# Tuning an antibody against HPr

HPr is a small bacterial phosphocarrier protein that relays a phosphoryl group during sugar uptake. The site bound here is mostly helical, with adjoining strand and loop residues, and it mixes exposed hydrophobic side chains with charged ones.

The target sequence: MTIDNQLGMHARAAARIVRLAEKAKGQVFIEKDGISVDAGSVLDILTLNCPMGCTVTVRAAMAEDKDVVESIERLIKNKFGEPE

The starting antibody Fv: VH: QVQLVQSGAEVKKPGASVKVSCKASGYISRHDHIHWVRQAPGQGLEWMGTINLYTGLRNYAQKFQGRVSMTRDTSTSTVYMELSSLRYEDTAVYYCARNEELPDEDDPLSVYNYIAYWGQGTLVTVSS VL: QSVLTQPASVSGSPGQSITISCTGTSSDVGALDFVSWYQQHPGKAPKLMIYEVNKRASGVSSRFSGSKSGNTASLTISGLQAEDEADYYCFSLFSIENMVFGGGTKLTVL

This is the structural model for those sequences.
């Protein structure tokens, strides 16, 4: 997944990811360049430091959380709900 | 209530290292972060970095990259901040402070984040 | 690293209202929806007063309020009292590069 909003994966974007990830039964991760962080923590997500153009992977530990992964992927694709 | 208790004051020589501990009490969630913030005499607050108490994930302010190391011991709910190659200007009170992340009551798509609780501070004096 | 600029000092008389500003650069301040404010009395640890621009921390008097306009966040203290005399810091938590305190403002109550 590519981060396409101008401000990147900042605190507001991370907060929206966290609200979706909390619906998961198991852990959900966001990965960049071989580094994996918990998608349930804003500060952990911010540690990835993902500006516009950054490529990330969303992954769940449990197969039943596929819908949660897909919802986070849609959020990223929709620029975290930001106009630009 | 959540309390943060820090180790006692230290006096160090230039070039030495110091390691300050911060023991957290109360409930610890897997998303809890401890910030380290210092304050030189008569000066303002300076953010040094964070460590997730549960996962050990850490992030350092660029100014301290290469000199600061943050670690944790989950069995004692304690974090440590080590600052190396000490200089006279590193004389300061060093605070640990606990981040809190809560659901936003007004926005179901958001969470709040803020530094909620502070330790008592640890004075580190660098003198020859 | 980002910079948040606060006035070095402000003063007011008991019962007045005062405002403390926290100004960033245009690239930083527009995203400071995550500004918090801390009060620090001499020799004490800081205390959280306001988070997320305008939310009061538990137990904080309604005399304290926060707002934001453009590149400036503001802390307003109404009904000024002697115990409000302290240092006040803003803090931004927007991105890894915006985890920064303002320079601090000394409030004097005359």
């Amino acid at each position: 997944m590519t981060i396409d909003n101008q401000l990147g994966m900042h605190a507001r974007a991370a907060a929206r990811i966290v609200r979706l990830a909390e619906k998961a039964k198991g852990q959900v991760f966001i990965e960049k360049d071989g580094i994996s962080v918990d998608a349930g923590s804003v500060l952990d997500i911010l540690t990835l430091n993902c500006p516009m153009g950054c490529t990330v992977t969303v992954r769940a530990a449990m197969a039943e959380d596929k819908d949660v992964v897909e919802s986070i992927e849609r959020l990223i694709k929709n620029k975290f709900g930001e106009p630009e | 209530q959540v309390q943060l208790v820090q180790s006692g004051a230290e006096v160090k020589k230039p070039g030495a290292s110091v390691k300050v501990s911060c023991k957290a009490s109360g409930y610890i969630s897997r998303h809890d972060h401890i910030h380290w913030v210092r304050q030189a005499p008569g000066q303002g607050l300076e953010w040094m970095g964070t460590i997730n108490l549960y996962t050990g994930l850490r992030n350092y302010a660029q100014k301290f990259q290469g000199r600061v190391s943050m670690t944790r011991d989950t069995s004692t709910s304690t974090v440590y901040m080590e600052l190396s190659s000490l200089r006279y200007e590193d004389t300061a009170v060093y605070y640990c402070a606990r981040n809190e992340e809560l659901p936003d009551e007004d926005d179901p798509l958001s969470v709040y984040n803020y530094i909620a609780y502070w330790g008592q501070g640890t004075l580190v004096t660098v003198s020859s | 690293q980002s910079v948040l600029t606060q006035p070095a000092s402000v003063s007011g008389s008991p019962g007045q209202s005062i405002t403390i500003s926290c100004t960033g650069t245009s690239s930083d301040v527009g995203a400071l929806d995550f500004v918090s404010w801390y009060q620090q009395h001499p020799g004490k640890a800081p205390k959280l007063m306001i988070y997320e621009v305008n939310k009061r921390a538990s137990g904080v008097s309604s005399r304290f309020s926060g707002s934001k306009s453009g590149n400036t966040a503001s802390l307003t203290i109404s009904g000024l009292q002697a115990e409000d005399e302290a240092d006040y810091y803003c803090f931004s938590l927007f991105s890894i590069e915006n985890m920064v305190f303002g320079g601090g403002t000394k409030l004097t109550v005359l």

Antibody residues are marked VH or VL and numbered sequentially along each chain; unmarked residues belong to HPr. Each design mutates the template, meaning the best design so far. However plausible they look, all structures and binding effects here are computed, not measured.

## 1. VH 31 and 110, VL 94

VH H31 hydrogen-bonds to the G40 backbone, VH S110 bonds to R12 and R19, and VL F94 rests against L7 and H10. What happens to binding with H to F at VH position 31, S to H at VH 110 and F to Y at VL 94?

Predicted binding weakens sharply. The mutated residues give up those hydrogen bonds and the L7 contact, and VH E101 lets go of V42. The missing bonds probably matter, though no single mutation can be blamed.

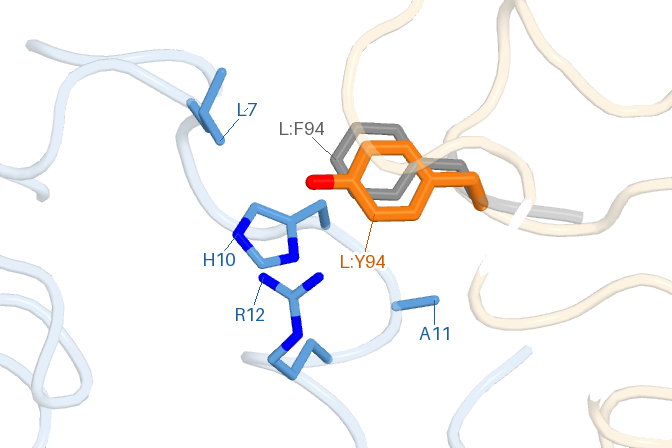
F to Y at VL 94, with the old side chain gray, the new one orange, and target L7, H10, A11 and R12 blue. Each close-up shows one of several predicted models, with close polar atoms joined by dashes; only those that persist from model to model count as bonds in the text.

## 2. VH 30 and 110, VL 96

VH R30 touches Q27 and forms a salt bridge with D38, VH S110 holds R12 and R19, and VL I96 meets N49. Is the combination of R to Y at VH 30, S to D at VH 110 and I to T at VL 96 affinity-enhancing, affinity-reducing or neutral?

Strongly affinity-reducing, in the prediction. The antibody shifts, the tyrosine only grazes Q27, the threonine grazes L7, and the aspartate finds no stable partner. Losing several anchors together may explain it.

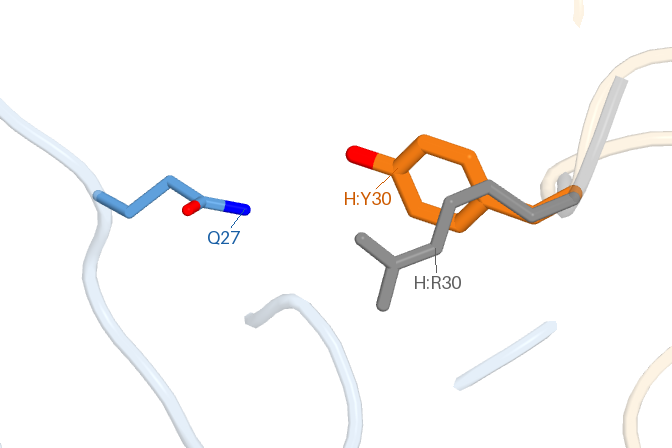
R to Y at VH 30 beside target Q27, with the old binder overlaid on the new pose.

## 3. VH 30

Does R to W at VH position 30, replacing the partner of Q27 and D38, weaken binding?

Yes, predicted binding falls steeply. Tryptophan lies against both residues but cannot form the salt bridge, and VH S110 and VH V111 lose contact with R19. Bulk seems a poor substitute for positive charge here.

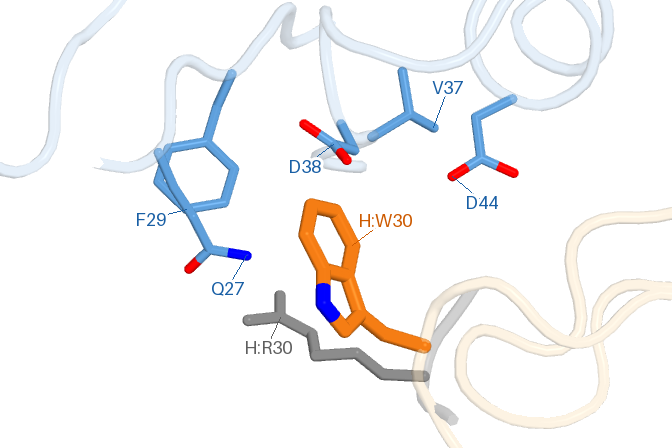
R to W at VH 30 near target Q27, F29, V37, D38 and D44, with the old binder overlaid on the new pose.

## 4. VL 54

VL N54, in CDR-L2, has no lasting contact with HPr. Would N to S at this position make the binder worse or better?

Better, by prediction, and this design becomes the template. Serine makes no lasting contact either, so the contacts do not explain the gain.

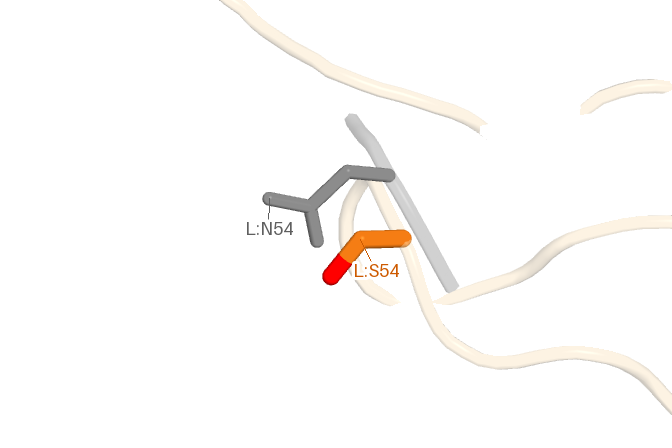
N to S at VL 54, with no target residue close enough to draw.

## 5. VH 110

VH S110, in CDR-H3, bonds to R12 through its side chain and R19 through its backbone. Does S to T here weaken or strengthen the association?

It weakens the modelled association. Threonine keeps the R19 bond but misses R12, which also loses its salt bridge to VL E52. In this setting, the added methyl group may turn the hydroxyl away from R12.

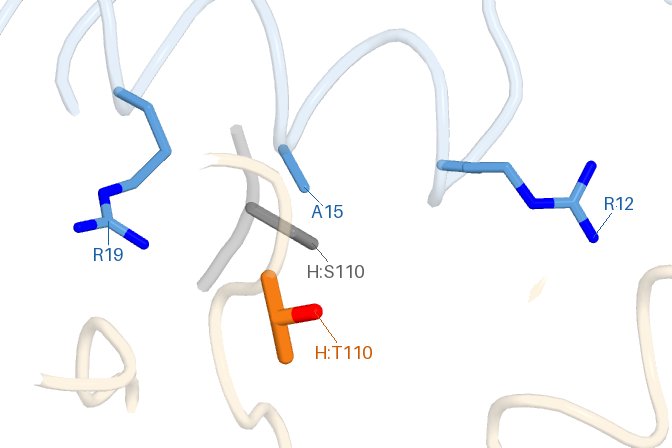
S to T at VH 110, with target R12, A15 and R19.

## 6. VH 57

VL and VH meet HPr through several loops, and in CDR-H2, VH L57 sits against V37, D44 and T47. Does L to F here tighten or loosen the modelled complex?

It loosens it considerably. Phenylalanine keeps those neighbours and adds I35, so lost contacts are not the explanation. The rigid ring may simply fit less comfortably.

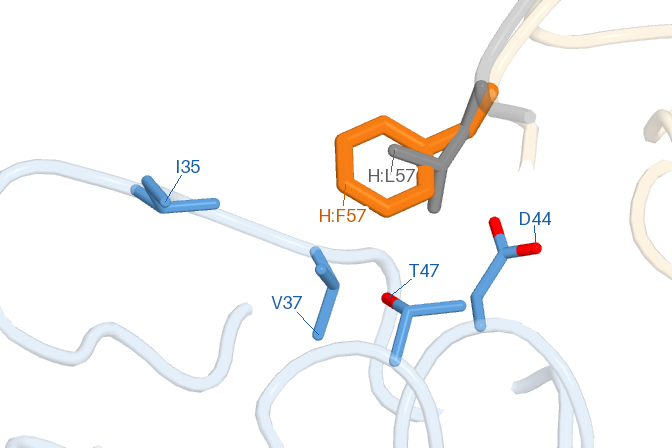
L to F at VH 57, with target I35, V37, D44 and T47.

## 7. VH 110 and 113, VL 33 and 93

VH S110 and VL D33 hold R12, VH N113 brushes V42 and L43, and VL L93 contacts A11, L43 and L46. What do S to T at VH 110, N to S at VH 113, D to N at VL 33 and L to Y at VL 93 do to binding?

They weaken predicted binding. The serine settles against V42, but the tyrosine loses L43, and neither the threonine nor the new asparagine holds R12. A poorer grip on that arginine is a plausible cause.

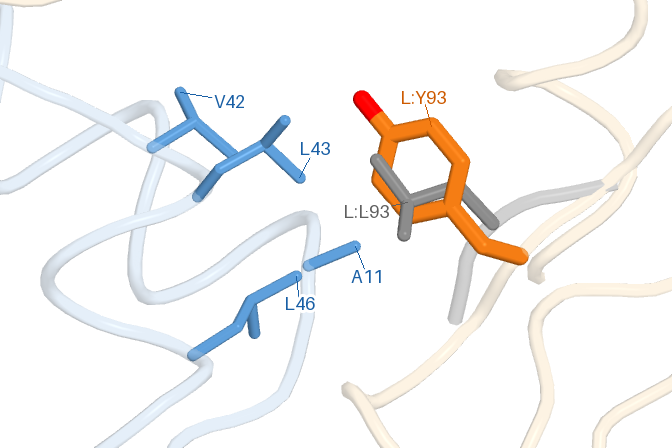
L to Y at VL 93, with target A11, V42, L43 and L46.

## 8. VH 101 and 109, VL 33 and 96

VH E101 bonds to the V42 backbone and VL D33 pairs with R12, while VH L109 and VL I96 touch HPr only lightly. How should we classify a design with E to H at VH 101, L to D at VH 109, D to E at VL 33 and I to F at VL 96?

As greatly reducing predicted affinity. The new glutamate preserves the salt bridge, but the other replacements only skim HPr. The V42 bond disappears, and R12 loses VH S110 and VL E52, all of which probably contributes.

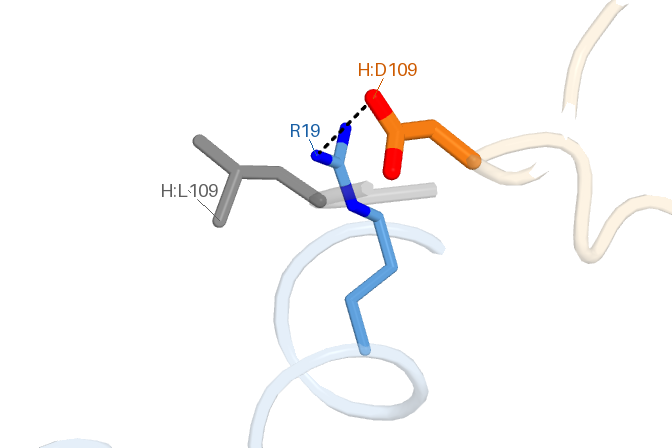
L to D at VH 109 beside target R19, with the old binder overlaid on the new pose.

## 9. VH 59, 109 and 111, VL 34

VH N59 grazes T47, and VH L109 grazes A15, R16 and R19. VH V111 nestles against A15, V18 and R19, and VL F34 against A11 and R12. Do N to Q at VH 59, L to F at VH 109, V to Y at VH 111 and F to Y at VL 34 weaken binding?

Yes, the prediction is far worse, and the pose is too uncertain to assign contacts. One guess is that tyrosine crowds the helix where valine fits.

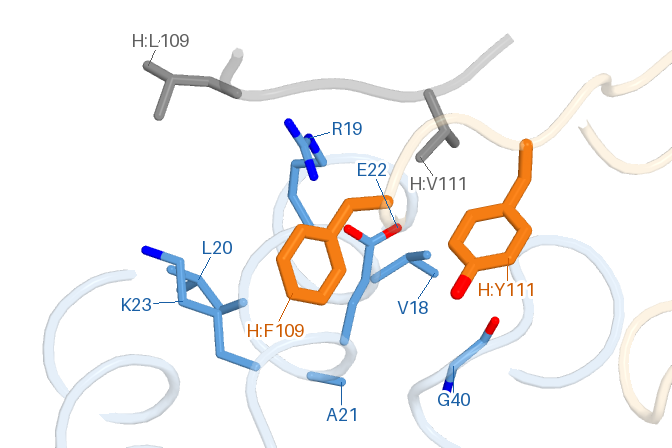
V to Y at VH 111 and L to F at VH 109, overlaid on the earlier pose near target V18 through K23 and G40.

## 10. VH 59, 101, 110 and 113

VH N59 grazes T47, VH E101 bonds to V42, VH S110 holds R12 and R19, and VH N113 brushes V42 and L43. Do the VH mutations N to F at 59, E to Q at 101, S to T at 110 and N to D at 113 weaken or strengthen the association?

They strengthen it in the model, and all four enter the template. Glutamine bonds to the backbones of G40 and V42, perhaps because its amide can donate as well as accept. Aspartate sits closer against V42 and L43, while phenylalanine still only grazes T47. Threonine now reaches R12, unlike in design 5, but loses R19. Credit cannot be divided among them.

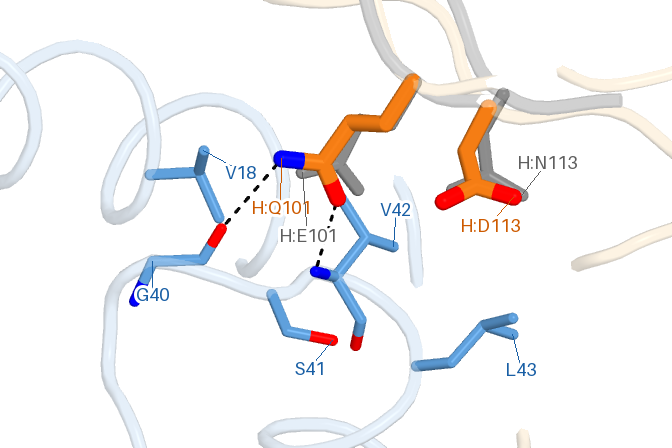
E to Q at VH 101 and N to D at VH 113, with target V18, G40, S41, V42 and L43.

## 11. VH 110

VH T110 hydrogen-bonds to R12. Does T to V, which swaps its hydroxyl for a methyl group, weaken or strengthen the association?

It weakens the predicted association. Valine merely skims A15, R16 and R19, and the bridge from VL E52 to R12 also goes. Since the side chains have similar shapes, the hydroxyl is probably what counts.

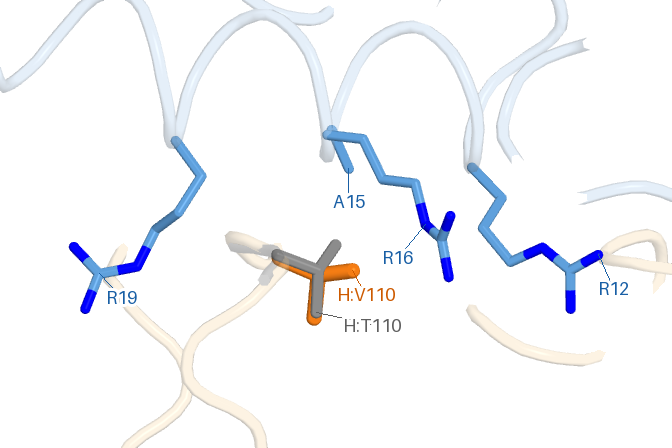
T to V at VH 110, with target R12, A15, R16 and R19.

## 12. VH 113, VL 95 and 96

VH D113 lies against V42 and L43. In CDR-L3, VL S95 brushes L46, and VL I96 contacts L46, T47 and N49. Do D to V at VH 113, S to N at VL 95 and I to L at VL 96 tighten or loosen the modelled complex?

They tighten it, giving a new template. Valine meets V42, asparagine brushes L46, leucine covers L46 and T47, and VH H31 gains bonds to G40 and S41. Removing a charge from a greasy patch may help, although that mutation is not tested alone.

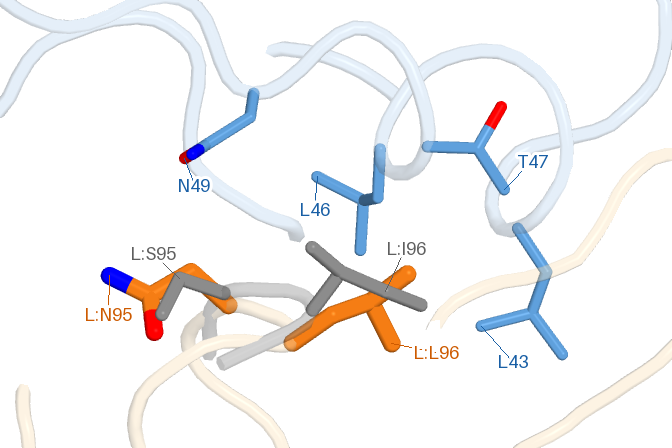
I to L at VL 96 and S to N at VL 95, with target L43, L46, T47 and N49.

## 13. VL 96

VL L96 covers L46 and T47. What does L to G at this position do to binding?

It greatly weakens predicted binding. Glycine hardly reaches L46, and VH T110 loses its bond to R12. Removing the side chain probably costs hydrophobic contact and may make the loop floppier.

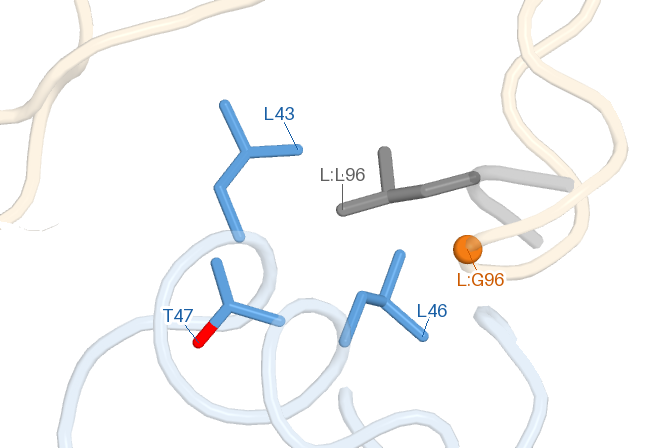
L to G at VL 96, with target L43, L46 and T47.

## 14. VH 57 and 108, VL 34 and 94

VH L57 touches V37 and D44, VH P108 grazes R19, VL F34 meets A11 and R12, and VL F94 covers L7 and H10. Are L to R at VH 57, P to A at VH 108, F to Y at VL 34 and F to M at VL 94 together affinity-enhancing, affinity-reducing or neutral?

Affinity-reducing, as computed. Arginine bonds to T47, the alanine backbone bonds to R19, and both VL replacements keep their contacts. However, VH D104 and VH D107 release R19, and VH F59 leaves N49. This mixed picture offers no clear cause.

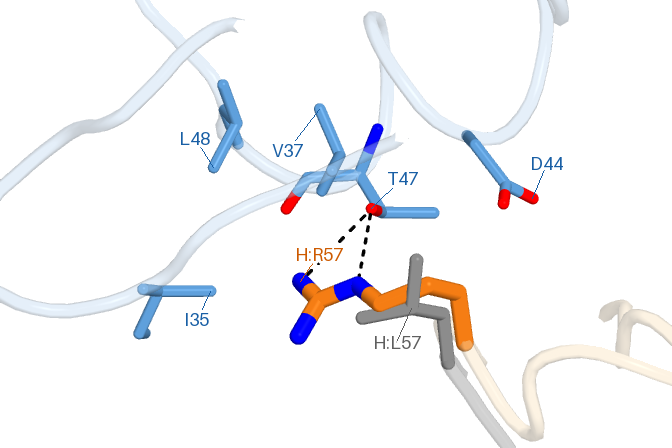
L to R at VH 57, with target I35, V37, D44, T47 and L48.

## 15. VH 55, VL 33, 93 and 94

VH T55 grazes D44, VL D33 pairs with R12, VL L93 touches A11 and L43, and VL F94 covers L7 and H10. Do T to Q at VH 55, D to N at VL 33, L to F at VL 93 and F to G at VL 94 weaken binding?

Yes, in the prediction they do. Glutamine only brushes D38 and D44, asparagine trades the salt bridge for a backbone bond, phenylalanine loses L43, and glycine retains just the backbone bond to A11. Lost charge pairing and hydrophobic cover may both contribute.

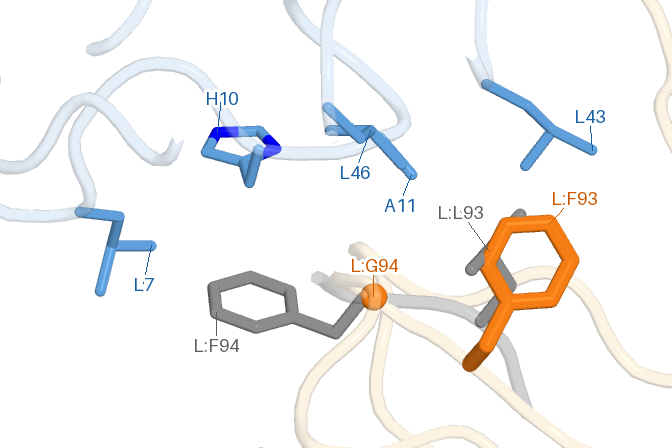
F to G at VL 94 and L to F at VL 93, with target L7, H10, A11, L43 and L46.

## 16. VH 109

VH L109 lightly touches A15, R16 and R19. Would L to G here make the binder worse or better?

Neither: predicted binding is about the same, and the template stays. Glycine skims the same residues, while R19 switches backbone partners from VH D104 and VH D107 to VH P108. This leucine apparently contributes little.

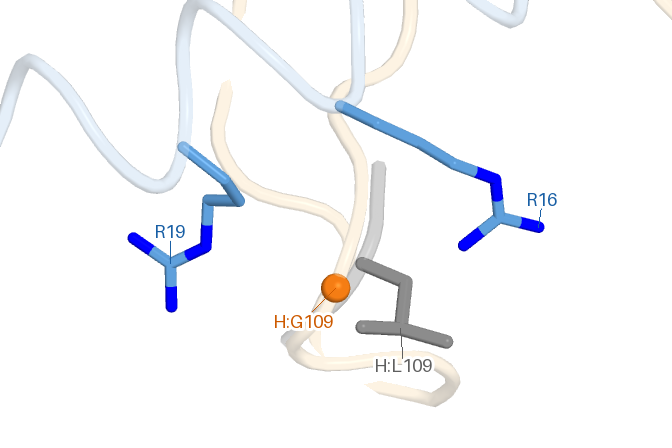
L to G at VH 109, with target R16 and R19.

## What HPr wants from a binder

Design 12 is the best, with a confidently modelled interface and far better predicted binding than the start. It carries VH F59, Q101, T110 and V113, plus VL S54, N95 and L96.

Its sequence: VH: QVQLVQSGAEVKKPGASVKVSCKASGYISRHDHIHWVRQAPGQGLEWMGTINLYTGLRFYAQKFQGRVSMTRDTSTSTVYMELSSLRYEDTAVYYCARNEQLPDEDDPLTVYVYIAYWGQGTLVTVSS VL: QSVLTQPASVSGSPGQSITISCTGTSSDVGALDFVSWYQQHPGKAPKLMIYEVSKRASGVSSRFSGSKSGNTASLTISGLQAEDEADYYCFSLFNLENMVFGGGTKLTVL

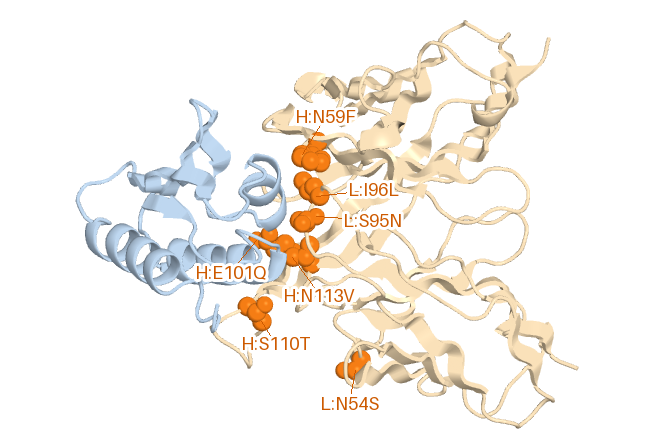
The final complex, with HPr pale blue, the antibody pale orange, and side chains that differ from the start as orange spheres.

The predictions favor surrounding R12 with a hydroxyl at VH 110 and acidic side chains at VL 33 and VL 52. Histidine at VH 31 and glutamine at VH 101 bond to the stretch from G40 to V42, VH H33 and VH N52 hold D44, and the CDR-H3 backbone holds R19.

For hydrophobic contact, they favor modest aliphatic side chains: leucine at VH 57, VL 93 and VL 96, and valine at VH 111 and VH 113. Phenylalanines at VL 34 and VL 94 cover the region from L7 to R12.

Single mutations argue against phenylalanine at VH 57, valine at VH 110 and glycine at VL 96. Tryptophan at VH 30 also fares badly, although the arginine there is not a main contact in the final complex. Combined mutations suggest, less firmly, avoiding a neutral VL 33 and aromatic rings at VH 111 or VL 93.